User: The target is an ATPase with chaperone activity from Burkholderiales.

Target sequence: MYDHNQTLVPDSFLALYTRNSRPTLERRELEARYEACEDLALHVAELCRNRQQGVDDAPEALHHCYDGLIAPPLSTPRPEAVWVVRRVAELLEWPVPGWVDSAGE

Starting binder: QRRYRLSPEQRRALVRGMRADPLRAFLDVYAMIKELEPTAERRREGVRALMAQIYYLDRNPELLRQ

Folding the sequences together gives this model.
């Protein structure tokens, strides 16, 4: 039975796996990918806080995070890596650097 | 600590990495745990445990000489 639980997956993440207004992943797989990306973002944000990084550090810190996510061995798909970076910025209340929009395409 | 056995060499490398580039070190830990743990819950626990071990060694450097 198909179950839509939109309270667990934000629209921003759902959009990564939506084409022509239709989902491109099964809901359970979508939820698993979202949970992993949210966990990554939470840990990265905590690291930035522990290093006392602020808004002036955001462009370099977030770009470094993105580079690490897409590189082996993690090899995170670029749309998910962009999502994680945006989520980190949101958690830290940093403005999203302009390069982020270009990385996602 | 007994959840993920690290050699003395591995411990020193991870602590040096944490000091030089904490974000890269975290991502390396995450990638390692992802290969070892099948579920998101176990990965969260494993990452927390291994990161805690590294932070402990960073604050107690005499243990790295062992």
């Amino acid at each position: 039975m198909y179950d839509h639980n939109q309270t667990l997956v934000p629209d921003s993440f759902l959009a990564l796996y939506t084409r022509n207004s239709r989902p491109t992943l099964e809901r359970r797989e979508l939820e698993a990918r979202y949970e992993a990306c949210e966990d990554l973002a939470l840990h990265v944000a905590e690291l930035c806080r522990n290093r006392q990084q602020g808004v002036d550090d955001a462009p370099e810190a977030l770009h470094h995070c993105y580079d690490g996510l897409i590189a082996p061995p993690l090899s995170t798909p670029r749309p998910e890596a962009v999502w994680v970076v945006r989520r980190v910025a949101e958690l830290l209340e940093w403005p999203v650097p302009g390069w982020v929009d270009s990385a996602g395409e | 600590q007994r959840r993920y056995r690290l050699s003395p060499e591995q411990r020193r490398a991870l602590v040096r990495g944490m000091r030089a580039d904490p974000l890269r070190a975290f991502l390396d830990v995450y990638a390692m745990i992802k290969e070892l743990e099948p579920t998101a819950e176990r990965r969260r626990e494993g990452v927390r445990a291994l990161m805690a071990q590294i932070y402990y060694l960073d604050r107690n450097p005499e243990l790295l000489r062992q």

Advisor: All structures and binding changes discussed here are computed predictions, not measurements.

User: How does D21E with R44A change the binder's affinity for the target?

Advisor: It probably lowers it. Binder Asp21 hydrogen-bonds to target His64, and binder Arg44 forms a salt bridge with target Asp39. Glutamate lengthens the first side chain and alanine removes the second's charge. The variant cannot be placed reliably, and either change could be responsible.

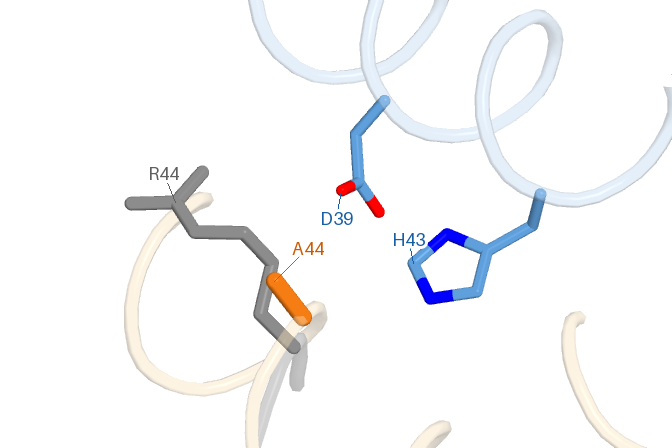
R44A near target Asp39 and His43, with the old side chain gray, the new one orange and target residues blue. These views use one predicted model apiece and draw its polar contacts as dashes; the text counts only contacts that most of the models share.

User: Does K34L with Q53L leave affinity intact?

Advisor: Yes, predicted affinity is intact. Binder position 34 only grazes target Leu74 as lysine or leucine, and position 53 has no lasting contact either way. Binder Tyr30 loses its contact with target Leu74 at no evident cost.

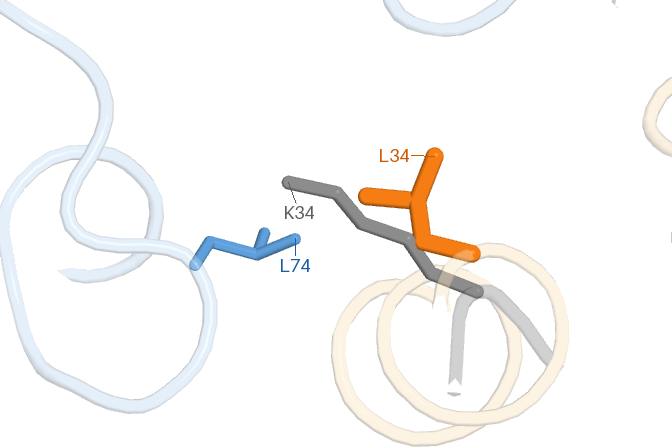
K34L beside target Leu74.

User: What is the expected affinity change for D21Q?

Advisor: A decrease is expected. Glutamine is longer than aspartate and uncharged, and the variant has no dependable binding pose. This suggests that a short, acidic side chain in this binder loop suits target His64.

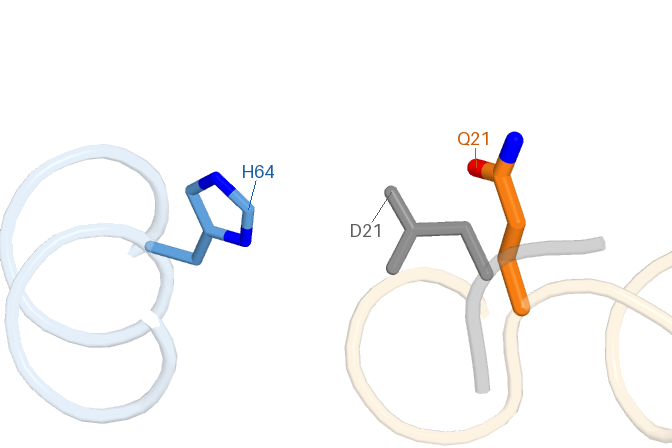
D21Q beside target His64.

User: Claim: the Q53L variant and the incumbent, the best design so far, bind about equally. True or false?

Advisor: True, as predicted here. Neither side chain at this position in the binder's third helix steadily engages the target. The starting design remains the incumbent.

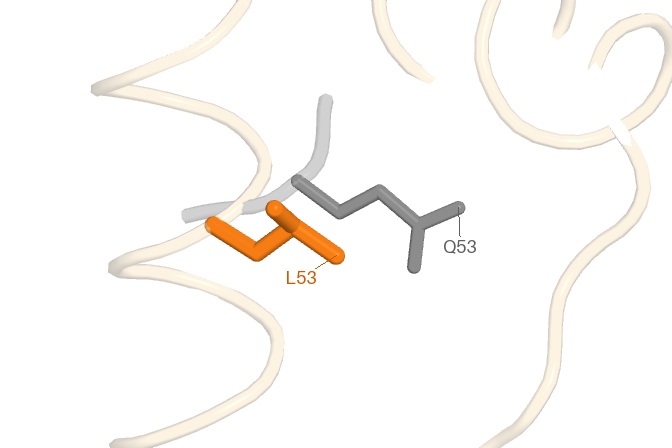
Q53L, with no target residue near enough to draw.

User: How does K34A change affinity?

Advisor: It probably leaves it unchanged. Alanine gives up binder Lys34's glancing contact with target Leu74, which apparently contributes little.

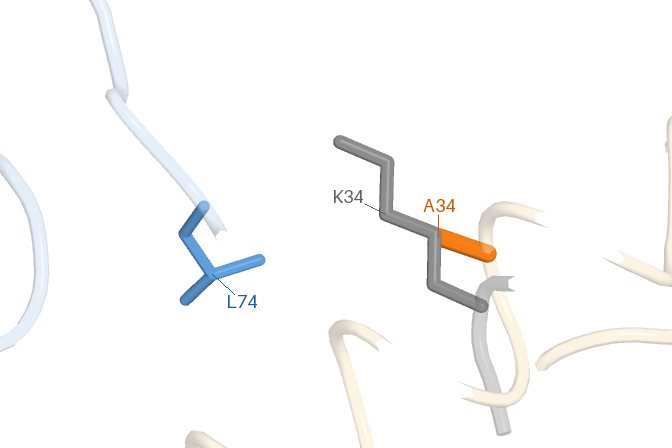
K34A near target Leu74.

User: Does Y55N leave affinity intact?

Advisor: No, predicted affinity actually increases, and Y55N is carried forward. Tyr55, in the binder's third helix, only brushes target Leu47, while the smaller asparagine makes no lasting contact. The contacts do not explain the gain.

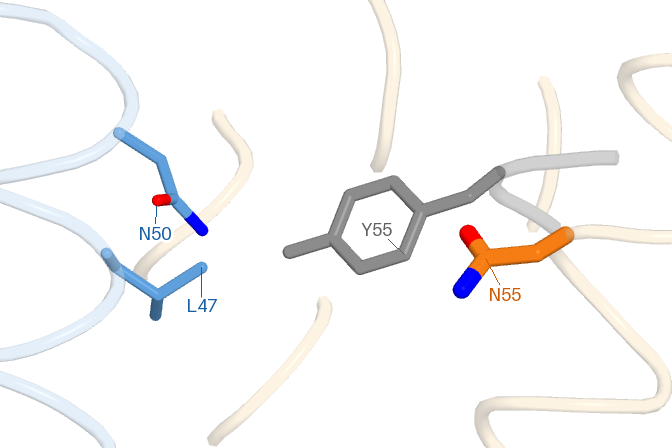
Y55N near target Leu47 and Asn50.

User: What is the expected affinity change for L23N with R44E?

Advisor: A large predicted decrease. Leu23, in the binder's second helix, nestles against target Val44, His64 and Cys65. Asparagine brings a polar amide to that largely nonpolar patch, while Glu44 puts a negative charge where arginine paired with target Asp39. Both could hurt, and no reliable pose emerges.

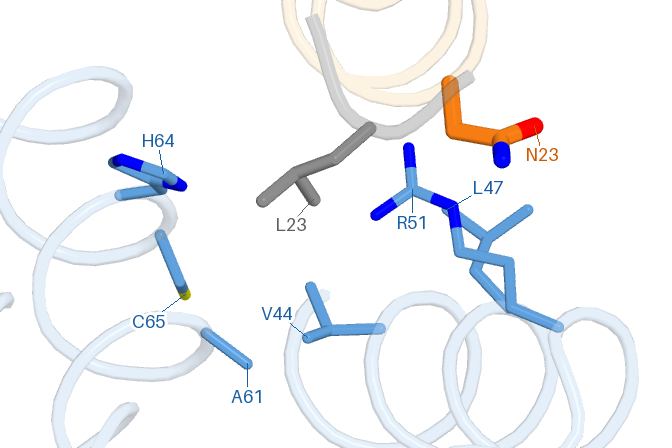
L23N among target Val44, His64, Cys65 and their neighbors.

User: Claim: the variant with L23Q and A31Q binds about as well as the incumbent. True or false?

Advisor: False; it is predicted to bind far worse. Binder Leu23 again becomes polar, and binder Ala31, which rests against target Pro73 and Leu74, becomes larger and polar. With the pose uncertain, lost hydrophobic packing and crowding are both plausible causes.

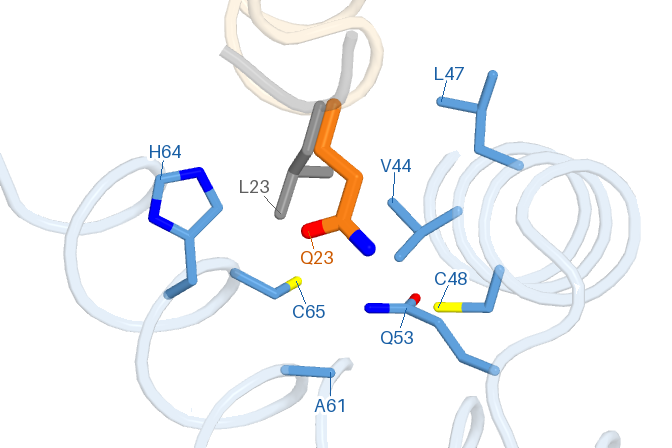
L23Q among target residues including Val44, His64 and Cys65.

User: How does D21Q change affinity now that the binder carries Y55N?

Advisor: It probably lowers it. Gln21 loses aspartate's hydrogen bond and packing with target His64, and binder Arg44 loses its salt bridge to target Asp39. Binder Leu23 and Leu27 gain contacts with target Ala61 and Leu69, respectively, but these apparently do not compensate.

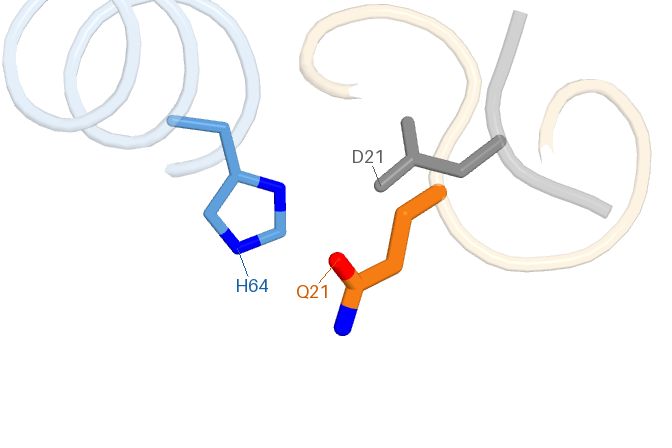
D21Q next to target His64.

User: Does Q10M leave affinity intact?

Advisor: Yes, modelled affinity holds, and the incumbent stays. Position 10 lies in the binder's first helix, where neither glutamine nor methionine keeps contact with the target.

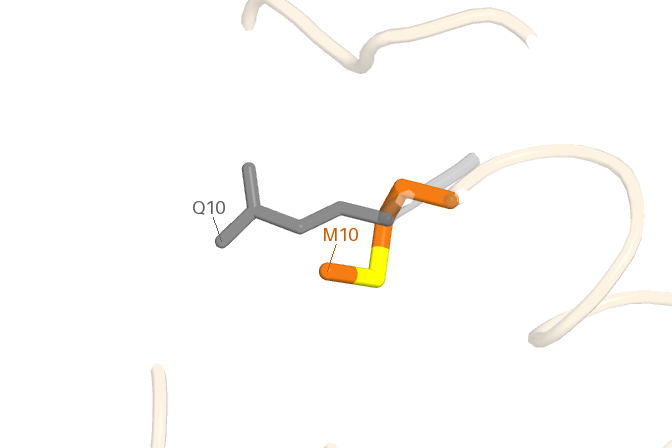
Q10M, with no target residue close enough to show.

User: What is the expected affinity change for D21N, P22G and L23A together?

Advisor: A large decrease is expected. Asn21 lacks the charge aspartate offers target His64, Gly22 lacks the ring that lies against target Arg51, and Ala23 offers much less surface to the patch around target Val44. The variant has no trustworthy pose, and the three effects cannot be separated.

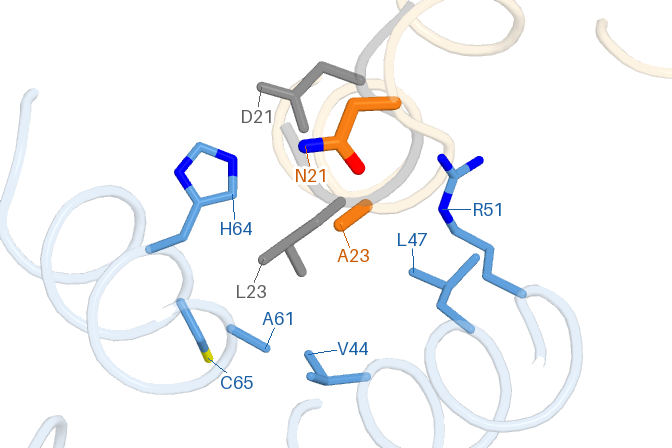
L23A and D21N laid onto the earlier design's pose, near target Val44, Arg51, His64 and Cys65.

User: Claim: the variant with E35K, A40P and R42E and the incumbent bind about equally. True or false?

Advisor: False; the variant is predicted to bind better, and all three changes are kept. Binder Ala40 only grazes target Glu35, and none of the new residues holds a target contact. However, binder Arg43 gains a salt bridge to target Asp39. The changes may reposition the start of the third helix, though none can be credited alone.

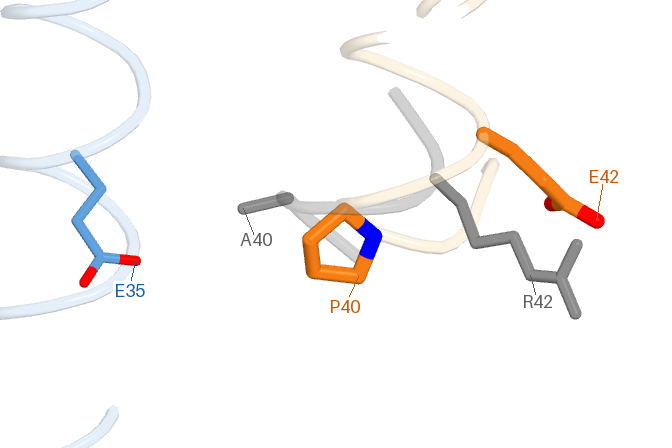
A40P and R42E, with target Glu35.

User: How do L23M, A31R and R43S change affinity?

Advisor: They probably lower it sharply. Serine cannot reproduce binder Arg43's salt bridge to target Asp39, and Arg31 may crowd target Pro73 and Leu74. Met23 stays hydrophobic but offers a different shape to the patch around target Val44. No reliable pose emerges, and the blame cannot be divided.

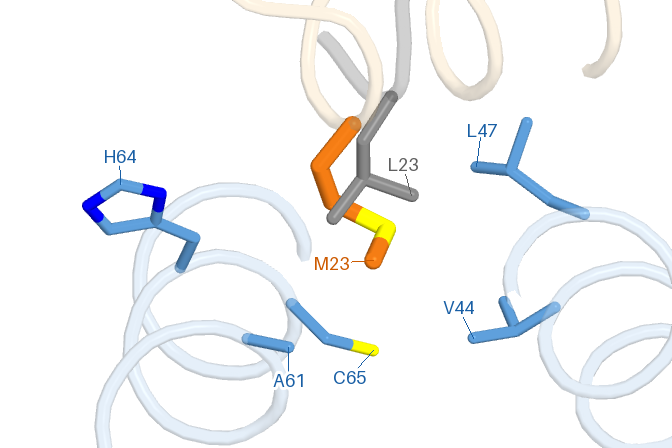
L23M among target Val44, Leu47, Ala61, His64 and Cys65.

User: Does R24P leave affinity intact?

Advisor: No, predicted affinity drops. Binder Arg24 hydrogen-bonds to the backbone of target Pro72, whereas proline leans on target His64 instead. The cost may come from the lost bond or from proline's constraint on the second helix.

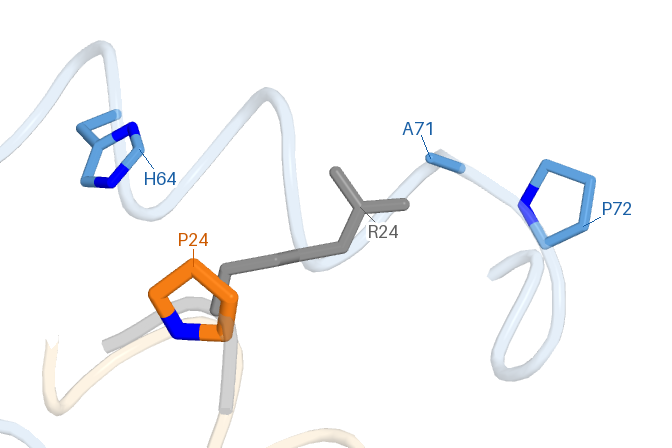
R24P near target His64, Ala71 and Pro72.

User: What is the expected affinity change for R43A?

Advisor: A large predicted decrease. Binder Arg43 lies against target Ala36 and pairs with target Asp39, and alanine does neither. As the only change, it points to the value of a long, positive side chain at this acidic part of the target.

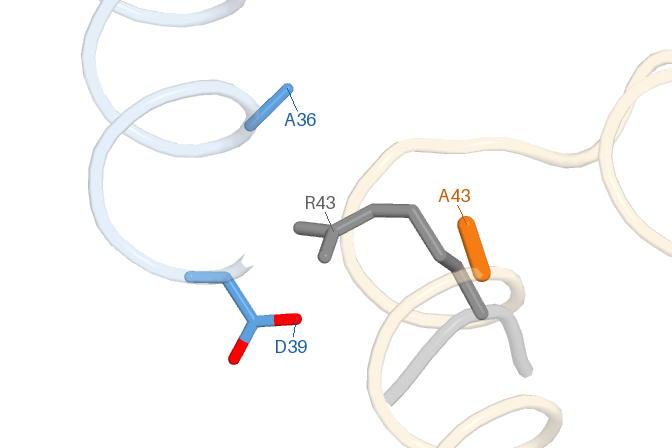
R43A near target Ala36 and Asp39.

User: Claim: the variant with L23F, D28E and N55R binds about as well as the incumbent. True or false?

Advisor: True, they are predicted to bind about equally, so the incumbent stays. Phe23 keeps leucine's contacts with target Val44, His64 and Cys65 and trades Leu47 for Gly68, suggesting room for an aromatic ring. Glu28 loses a faint contact with target Pro73. Binder Asn55 hydrogen-bonds to target Asn50 in this incumbent, while Arg55 merely brushes target Leu47.

Elsewhere, binder Arg43 and Arg44 gain salt bridges to target Glu35, and binder Ala31 loses its packing with target Leu74. Gains and losses may cancel.

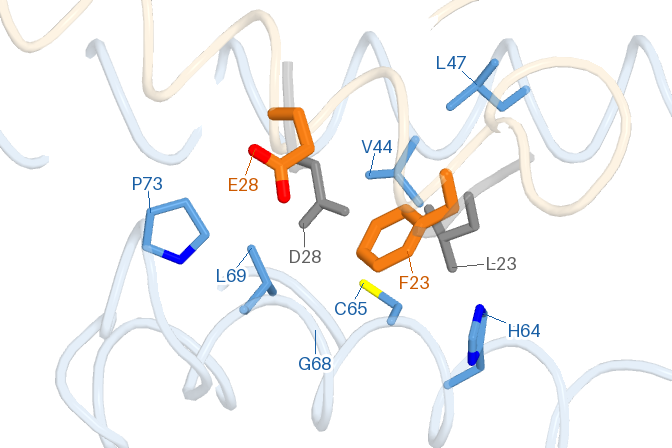
L23F and D28E near target residues including Val44, His64, Cys65, Gly68 and Pro73.

User: How do L23D, V47T and M51I change affinity?

Advisor: They probably lower it greatly. Asp23 brings a charge to leucine's nonpolar site, and Thr47 adds a hydroxyl where valine meets target His43. Branched Ile51 replaces a flexible methionine spanning target His43, Glu46 and Leu47. The pose is uncertain, and any of the three could contribute.

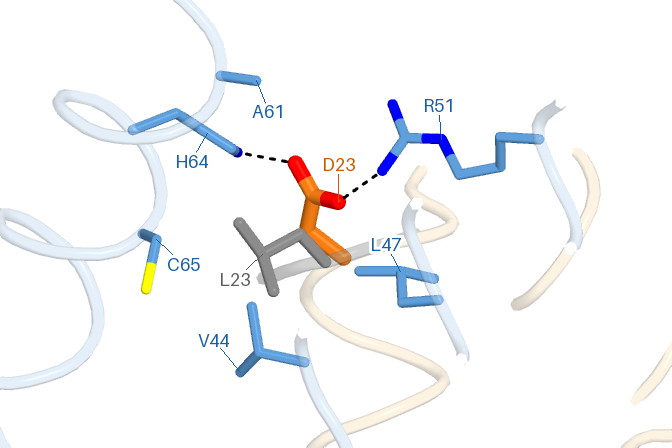
L23D among target Val44, Leu47, His64, Cys65 and their neighbors.

User: Does Q10M with G46A leave affinity intact?

Advisor: No, predicted affinity increases greatly, and this variant becomes the incumbent. Neither position steadily contacts the target before or after, but binder Arg43 and Arg44 gain salt bridges to target Glu35. Alanine favors helices more than glycine does, so it may steady the helix carrying those arginines. Still, G46A is never tested alone, and Q10M's neutral result comes from an earlier incumbent, so the credit belongs to the pair.

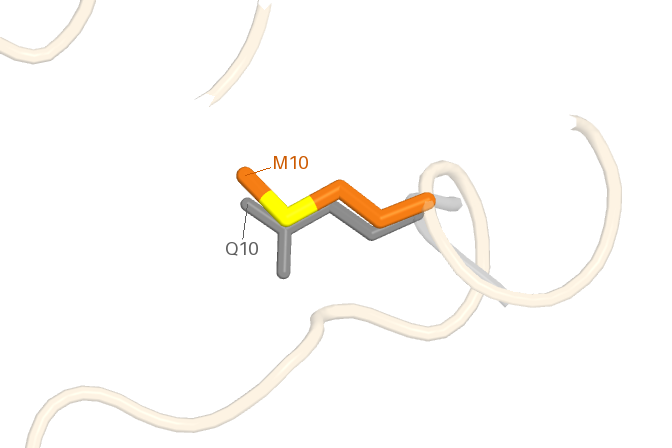
Q10M, with no target residue within drawing range.

User: What is the expected affinity change for Q1M, R24A and K34L?

Advisor: A decrease is expected, so the incumbent stays. Binder position 1 remains out of contact, and position 34 still grazes target Leu74. Binder Arg24 lightly touches target His64, Gly68 and Pro72, while alanine reaches only His64. Both salt bridges to target Glu35 also disappear, which may explain the drop, though no single change is isolated.

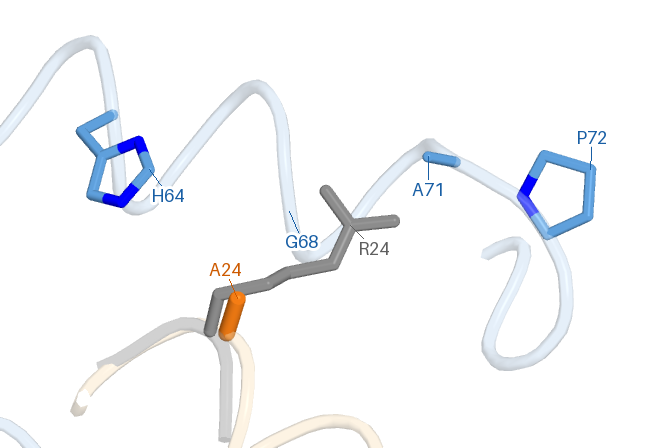
R24A near target His64, Gly68, Ala71 and Pro72.

User: Which design is best overall?

Advisor: The one carrying Q10M, E35K, A40P, R42E, G46A and Y55N. It is predicted to bind far better than the start, with a confidently modelled interface.

Final binder: QRRYRLSPEMRRALVRGMRADPLRAFLDVYAMIKKLEPTPEERREAVRALMAQINYLDRNPELLRQ

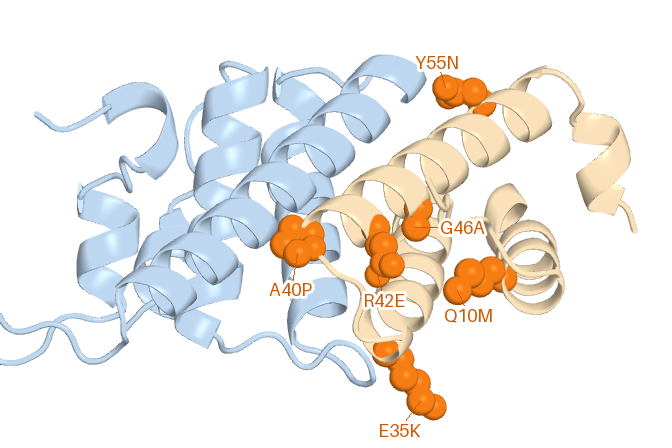
The final complex, with the target pale blue, the binder pale orange and side chains that differ from the start as orange spheres.

User: What does this target want from a binder?

Advisor: The predictions favor a hydrophobic face with charged anchors. On the binder's second helix, Leu23 meets target Val44, His64 and Cys65, and phenylalanine appears tolerable there too. Binder Phe26, Leu27, Tyr30 and the small Ala31 extend that face across target Leu40, His43, Leu47, Gly68, Pro73 and Leu74. From the third helix, binder Val47, Met51 and Ile54 add nonpolar packing around target His43 and Leu47.

The favored anchors are a short, acidic Asp21 facing target His64, with binder Pro22 against target Arg51, and the binder's Arg43 and Arg44 facing the acidic patch of target Glu35 and Asp39. Positions outside the interface also deserve attention, since none of the retained changes is a main contact in the final complex.

The predictions argue against glutamine at binder position 21, proline at 24 and alanine at 43. They also disfavor polar or tiny residues at 23 and long polar ones at 31, although that evidence comes only from combined changes.